Interviewer: What chemical problem does this site pose?

Designer: The target, a DUF4142 domain-containing protein from Burkholderiaceae, offers a mostly helical surface where lysines and histidines mingle with leucines and methionines. An antibody Fv has to cover the greasy patches while accommodating the charges between them.

Interviewer: The target sequence is: MKRVTAIAAMCCGLAAIPHIAGAQTEAASTTTANPLPQADKDFVQAASMSSSTEIDAAKLATKNSSDKDVKSFAHHMMLDHTKLTMQLKMAAPHGVAVPKDNSDTTVLDSLKGLHGKAFDQAYIQKVGVKGHEDALSAFKKEISDGQNADLKKAAQKALPTIEEHYKMAQDLAAKKVTQ

The starting Fv is: VH: QVQLPESGPRLVKPSETLSLTCSVSGESVTSDKSIWTWIRQHPGKGLEWIGNIYLGEPIGYSPSLKTRLTISIDTSKNQFYLRLNSATAADTAVYYCARIRVVEADKYPLPGGMDVWGQGTTVTVSS VL: DIVMTQSPLSLPVTPGEPASISCRSSQSQYDDDGDLDVDWYLQKPGQSPQLLIYLNSYRASGVPDRFSGSGSGTYFTLKISRVEAEDVGVYYCMQNDLINSTFGQGTKVEIK

In silico complex, binder last:
Amino acid sequence: MKRVTAIAAMCCGLAAIPHIAGAQTEAASTTTANPLPQADKDFVQAASMSSSTEIDAAKLATKNSSDKDVKSFAHHMMLDHTKLTMQLKMAAPHGVAVPKDNSDTTVLDSLKGLHGKAFDQAYIQKVGVKGHEDALSAFKKEISDGQNADLKKAAQKALPTIEEHYKMAQDLAAKKVTQ
Amino acid sequence: QVQLPESGPRLVKPSETLSLTCSVSGESVTSDKSIWTWIRQHPGKGLEWIGNIYLGEPIGYSPSLKTRLTISIDTSKNQFYLRLNSATAADTAVYYCARIRVVEADKYPLPGGMDVWGQGTTVTVSS
Amino acid sequence: DIVMTQSPLSLPVTPGEPASISCRSSQSQYDDDGDLDVDWYLQKPGQSPQLLIYLNSYRASGVPDRFSGSGSGTYFTLKISRVEAEDVGVYYCMQNDLINSTFGQGTKVEIK
């Protein structure tokens, strides 16, 4: 029994001209592209939310942290999660929208009023460690349960980066959060 | 080896859009080792950061320009762009494009400095 | 916005002597002394800026070893151990956080 899920066409092109930061994808005036299976839809949502949250939290860290190691980690997360977002957009089928500005606002709101050591500890634990633990789970689930070949390949390719980020976050937590 | 000539109109009328192009040679505009940046310098004044773009995504925009500002890329032409809407005389400046190199310091990829600059292009906003 | 304040704004120099330029960041209202990543640039007369120092203390490729950068917290220094005639121009510090980077106002270095 096949499930067919219609996906509303958004301008998220994977054509030679990337649909990033205002680049246009061709939006059809008619029906959407073939729908993604549910496991692949869940992955696109989770991966987009993970990277959006990491980027936005890293921007907070550049202003609210007073710790050089935390700021260096944050810059690293901004660059790598921007790259992961681009790779996700390139792997998604033509006409499938990858959400924009898809951060976990509960996590970000918990950080906005914190500064210094209080910010560092919350950022490292919620975004660094917990955020990458959740991302690992989502990427591994796509590798095992996904049905879209391009998204599975993208998840497989990204997994070592996510594992490295998790390890770095754990090391940073050991230095900055333990007392 | 990497070169970043700027181009665009020398004269822009008030309320029109200031549009500039940076043509990148010697490296891909989609390189994950490079963050593409716009800088300006008003007549007789210092340098002012405008914004940047990495892998086709703007990372930051100057808060004073943010509501009027778009930075974008075109991978097929290997170019990146500055659009500044609703130009005023206060936008009269020399505009530079520059590359921030992503370096590895202490095993982290970090933003280095702007190690390559264009030659600059003068834009005058006047009737 | 982090304000970067350079001192001095004008620096007459004698070739062969040392020179030093400082750059101070504005302090946060939240009691934190932020560590910044500071670059130093030289704009020679009639030229585009060129990178001297990045990440507070790393010398850019091709920059002579008479240039050095140091600093942490809110105070940063560029030193020239022995000024040469080719070193004239305007020196800028910049804090580079990628999100809202800001330049100092510049220090004009010229031969006495």

How should I read the answers?

Designer: Every structure here is modeled, so each effect on binding is a prediction rather than a measurement. H: and L: mark the antibody's heavy and light chains, each numbered sequentially, and residues without a prefix are the target's. Each step is compared with the baseline, the best design so far.

Interviewer: We begin with H:V102W, in CDR-H3. What does it replace?

Designer: A valine resting against Leu79. Predicted affinity decreases sharply, and no reliable pose emerges. The indole may be too large for that space.

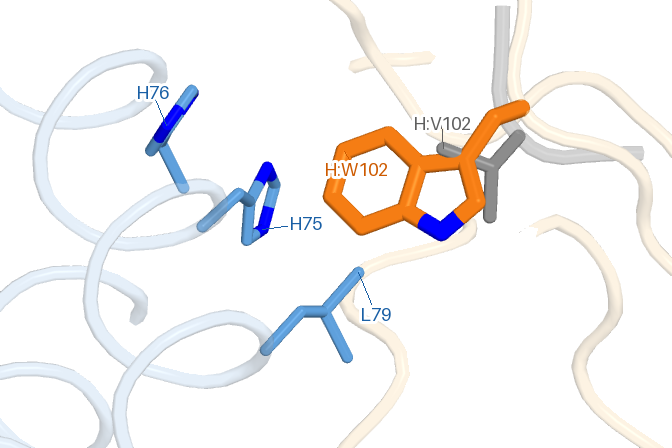
H:V102W near His75, His76 and Leu79, with the old side chain gray, the new one orange and target residues blue. Throughout, dashed lines are the polar contacts of just the one model drawn; the text follows the consensus of the predictions, so the two can differ.

Interviewer: What about L:D33L, in CDR-L1?

Designer: L:Asp33 only grazes Ser66. The variant ranks far worse, with its placement uncertain. So faint a contact doesn't explain that, though the acid might support the loop's shape or complement the lysine-rich surface.

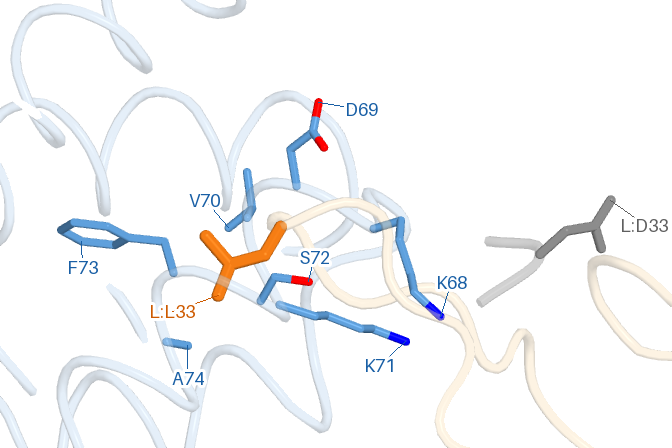
L:D33L overlaid on the earlier pose, beside target residues Lys68 to Ala74.

Interviewer: And H:L55F/H:I59K, both in CDR-H2?

Designer: H:Leu55 lies against Lys83 and Met86, while H:Ile59 makes a backbone hydrogen bond with Lys59. The pair is predicted to diminish binding greatly, leaving no dependable pose. Crowding by the ring or repulsion between lysines could be responsible.

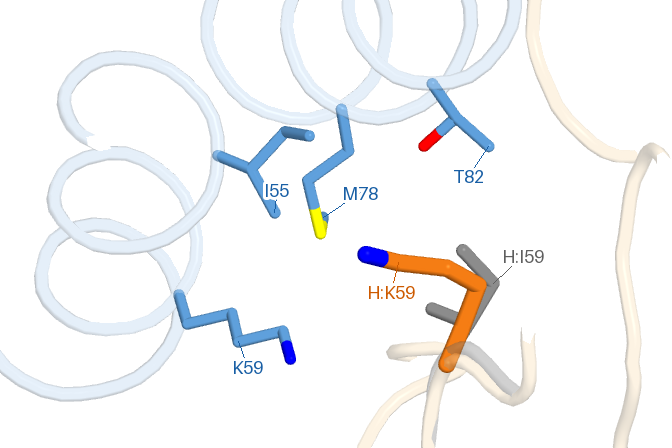
H:I59K overlaid on the earlier pose, with Ile55, Lys59, Met78 and Thr82.

Interviewer: What happens with H:E104I/L:G34S?

Designer: H:Glu104 in CDR-H3 has no lasting target contact, and L:Gly34 in CDR-L1 brushes Ser66 and Lys71. Predicted affinity increases, and both edits enter the baseline. Neither new residue touches the target consistently, so the contacts leave the gain unexplained, and neither edit can take the credit alone.

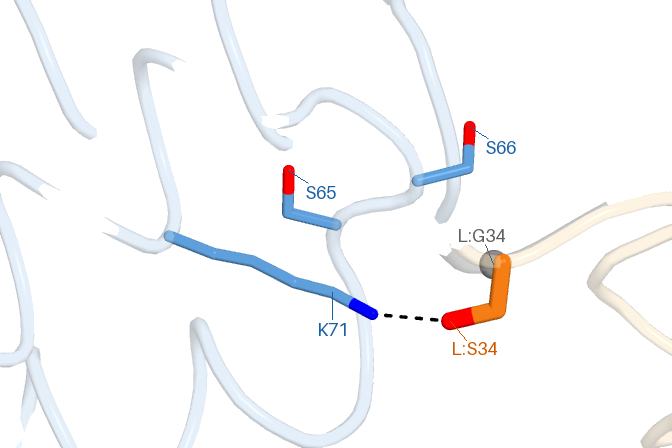
L:G34S with Ser65, Ser66 and Lys71.

Interviewer: How does H:I59T/L:L98F fare?

Designer: H:Ile59 now rests on Met78 as well as bonding to Lys59, and L:Leu98 in CDR-L3 just reaches Leu79. This ranks worse. The phenylalanine settles against His75, Met78 and Leu79, but the threonine merely skims Lys59, and L:Asp35 loses its backbone hydrogen bond with Lys71. The added packing apparently cannot offset those losses.

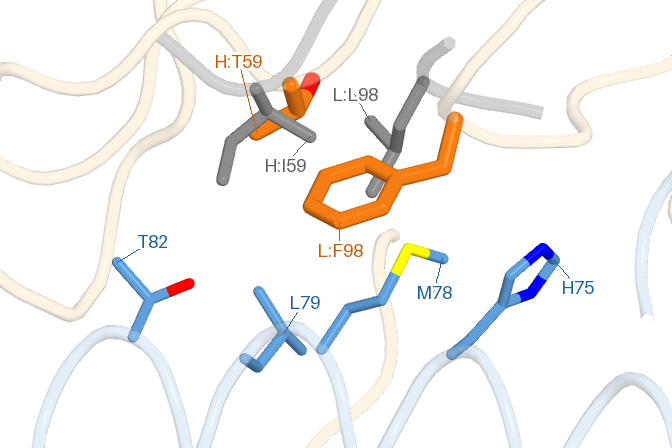
L:L98F/H:I59T with His75, Met78, Leu79 and Thr82.

Interviewer: What of H:L110F/L:N96Q, in the two CDR3 loops?

Designer: H:Leu110 sits against Ser72, and L:Asn96 lightly touches His75. Predicted affinity decreases. The ring finds only the same serine, the glutamine has no stable partner, and the bond between L:Asp35 and Lys71 goes again. The extra bulk seems to buy nothing.

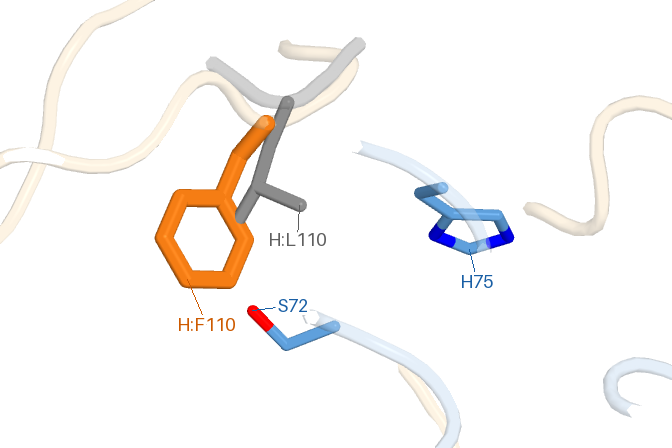
H:L110F with Ser72 and His75.

Interviewer: H:Y108F removes just a hydroxyl. What does the tyrosine touch?

Designer: From CDR-H3, it contacts Ser72, His76 and Met168. The edit is predicted to diminish binding. Phenylalanine keeps His76 and Met168 but loses Ser72, suggesting that the hydroxyl helps seat the ring at the polar edge of this patch.

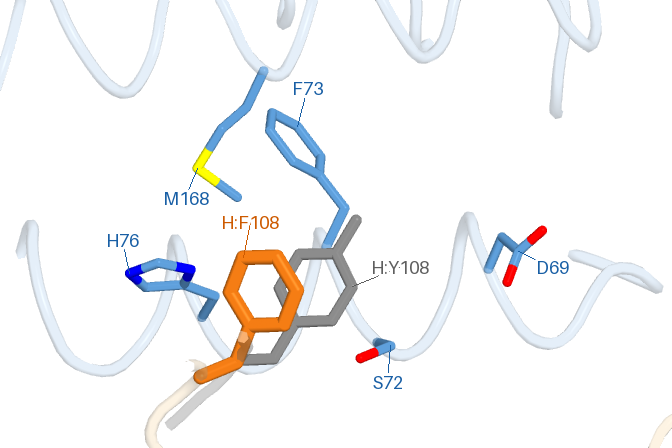
H:Y108F with Asp69, Ser72, Phe73, His76 and Met168.

Interviewer: And H:D106R, a charge reversal in the same loop?

Designer: H:Asp106 has no consistent partner on the target. The edit is predicted to boost binding and joins the baseline. Arginine hydrogen-bonds to Ser72 and lies along Lys68, while H:Tyr108 gains contact with Phe73. Its reach probably outweighs the nearby like charge, which the light chain's aspartates may soften.

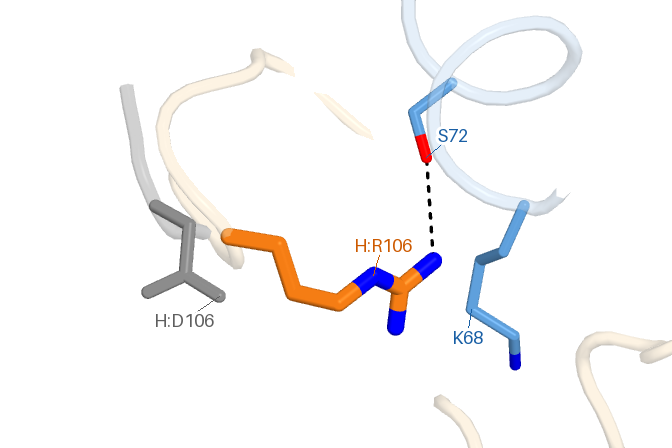
H:D106R with Lys68 and Ser72.

Interviewer: What does H:R106F/L:L98K do?

Designer: It replaces that arginine at Lys68 and Ser72, along with a leucine grazing His75 and Leu79. The result ranks far worse and has no trustworthy pose. Losing the hydrogen bond could matter, as could placing a charge beside Leu79.

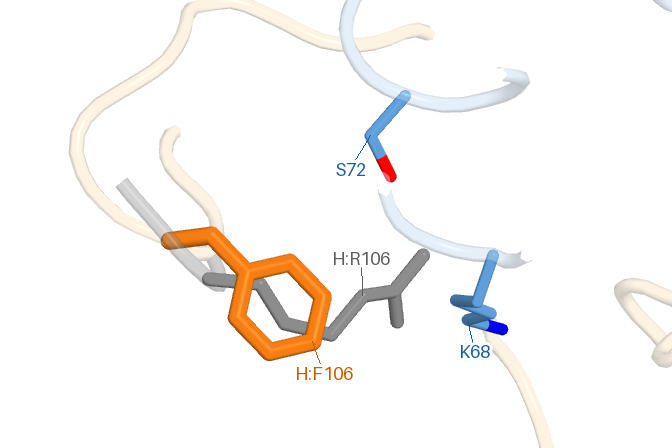
H:R106F with Lys68 and Ser72.

Interviewer: How about H:Y108G?

Designer: The tyrosine now spans Ser72, Phe73, His76 and Met168. Predicted affinity decreases steeply. The antibody adopts a different pose, with the glycine only brushing Gln87. The ring likely anchors the loop, and glycine may also make it floppier.

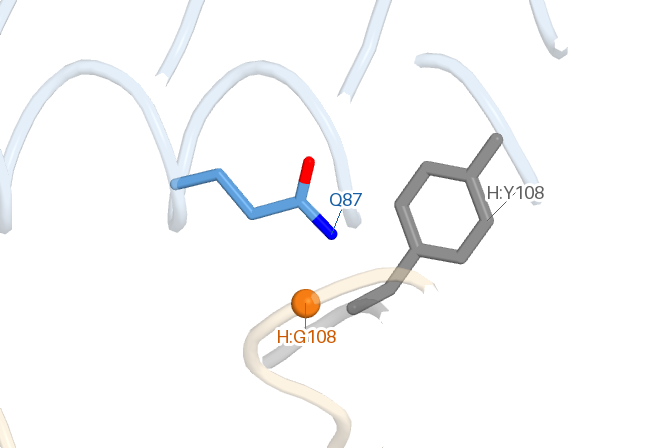
H:Y108G with Gln87, the old binder overlaid on the variant's pose.

Interviewer: And H:Y108W/H:L110D?

Designer: These replace the same tyrosine and the leucine on Ser72. The combination ranks worse. Tryptophan keeps the tyrosine's partners except Phe73, and aspartate hydrogen-bonds to Ser72. However, H:Arg106 loses its hold on Lys68 and Ser72, and L:Asp97 loses a backbone hydrogen bond with His75. The aspartate may compete for the serine, or the larger ring may shift the loop.

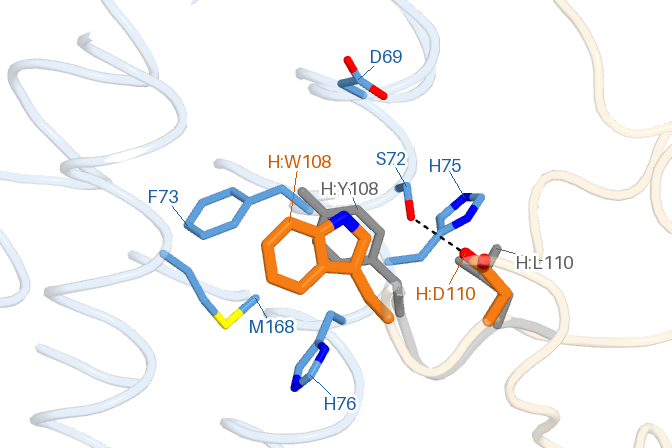
H:Y108W/H:L110D with Asp69, Ser72, Phe73, His75, His76 and Met168.

Interviewer: What about L:S34Q?

Designer: In the current baseline, L:Ser34 hydrogen-bonds to Lys71. Predicted affinity is essentially unchanged, and serine stays. Glutamine gives up that bond and just reaches Ser66, so the bond probably contributes little.

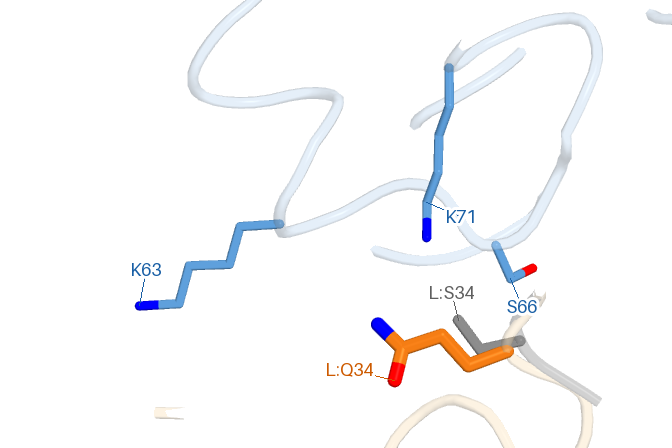
L:S34Q with Lys63, Ser66 and Lys71.

Interviewer: What comes of H:L55D?

Designer: H:Leu55 covers Thr82, Lys83 and Met86. The edit is predicted to diminish binding. Aspartate hardly meets Lys83 or Met86 and forms no salt bridge, although H:Ile35 gains contact with Leu79 and H:Glu57 with Met86. This spot appears to favor nonpolar cover for the methionine and the lysine's hydrocarbon stem.

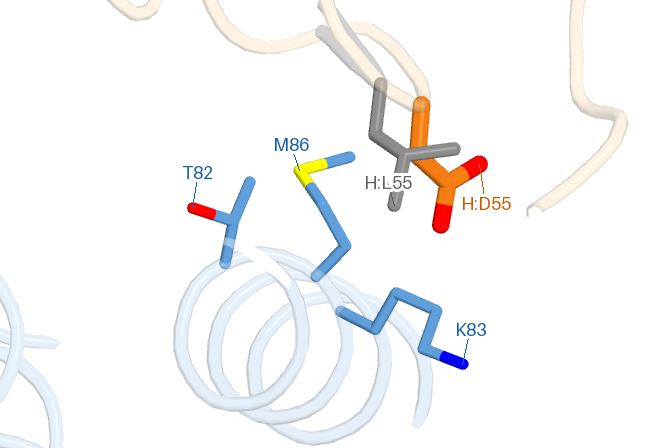
H:L55D with Thr82, Lys83 and Met86.

Interviewer: And H:R106Y/L:N56E?

Designer: The arginine engages Lys68 and Ser72, while L:Asn56 in CDR-L2 grazes Lys68. Predicted affinity decreases greatly. Glutamate forms a salt bridge with Lys68 and H:Pro111 gains contact with His75, but tyrosine scarcely touches the arginine's partners. Aromatics may suit H:106 poorly, though both were tried alongside another edit.

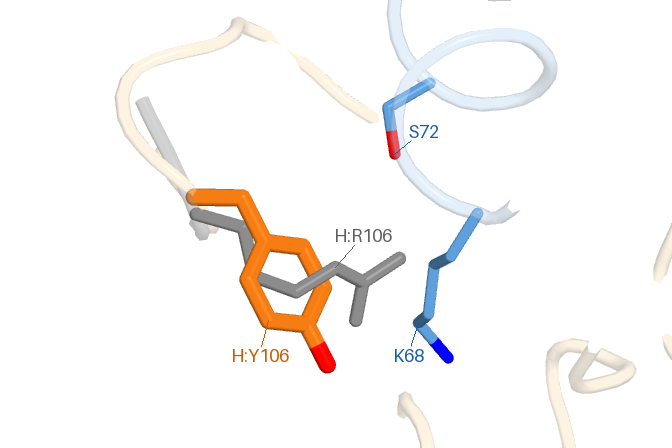
H:R106Y with Lys68 and Ser72.

Interviewer: How does H:Y54V turn out?

Designer: H:Tyr54 in CDR-H2 lies across Leu79 and Thr82. The variant ranks far worse. Valine barely reaches either, and L:Ser34 loses its bond to Lys71, though H:Ile35 picks up Leu79. A small hydrophobe probably cannot fill the ring's space.

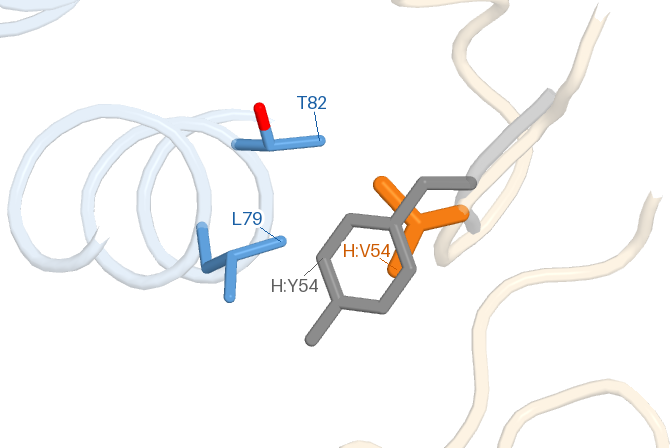
H:Y54V with Leu79 and Thr82.

Interviewer: What about H:P109K?

Designer: This CDR-H3 proline rests on His76. The edit is predicted to boost binding greatly and is carried forward. Lysine keeps that contact, adds a backbone hydrogen bond with His76, and lies against Asp80, forming a salt bridge. H:Pro111 also meets His75, while L:Asp32 and L:Asp35 engage Ser66. The likely benefit is a well-placed charge, perhaps helped by a backbone freed from proline's ring.

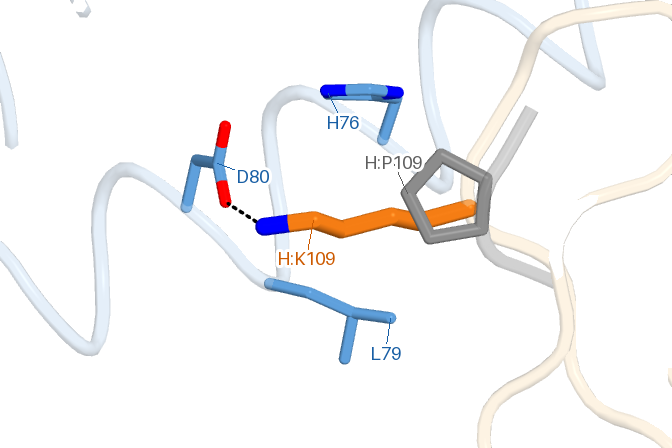
H:P109K with His76, Leu79 and Asp80.

Interviewer: And L:D97N, in CDR-L3?

Designer: L:Asp97 makes a backbone hydrogen bond with His75. The variant ranks about the same, so aspartate remains. Asparagine preserves the bond, suggesting that the charge is dispensable. The new Ser66 contacts and the bond from L:Ser34 to Lys71 disappear with no evident cost.

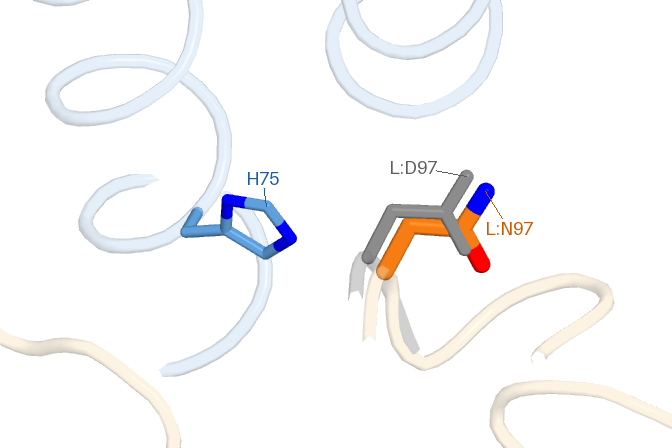
L:D97N with His75.

Interviewer: Which design is best overall?

Designer: The one carrying H:E104I/H:D106R/H:P109K/L:G34S. It ranks far better than the start, and its interface is modeled with confidence.

Its sequence is: VH: QVQLPESGPRLVKPSETLSLTCSVSGESVTSDKSIWTWIRQHPGKGLEWIGNIYLGEPIGYSPSLKTRLTISIDTSKNQFYLRLNSATAADTAVYYCARIRVVIARKYKLPGGMDVWGQGTTVTVSS VL: DIVMTQSPLSLPVTPGEPASISCRSSQSQYDDDSDLDVDWYLQKPGQSPQLLIYLNSYRASGVPDRFSGSGSGTYFTLKISRVEAEDVGVYYCMQNDLINSTFGQGTKVEIK

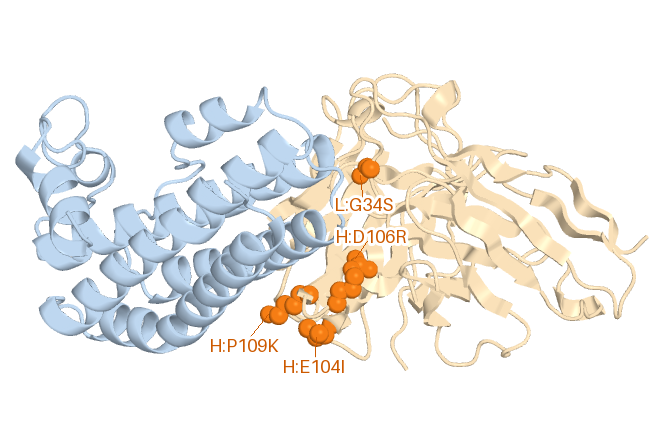
The final complex, with the target pale blue, the binder pale orange and side chains that differ from the start as orange spheres.

Interviewer: So what does this target want from a binder?

Designer: The predictions favor close-fitting cover along the helix: tyrosine at H:54 and compact valine at H:102 for Leu79, leucine at H:55 for Met86, and tyrosine at H:108 for Ser72, Phe73, His76 and Met168. They also favor long basic side chains that reach specific partners, with lysine at H:109 for Asp80 and arginine at H:106 for Ser72.

Around these, the model pairs H:Asp32 with Lys83, H:Glu57 with Lys89, and L:Asp35 and L:Asp37 with Lys68, and sets L:Ile99 against Lys59, Thr62 and Met78, though no step tests those positions. L:34 and L:97 tolerate the polar alternatives tried.

The predictions argue against shrinking either tyrosine, putting tryptophan at H:102, swapping H:Leu55 for an acid, or swapping L:Asp33 for leucine. They also caution against buying a new contact or salt bridge at the expense of existing ones.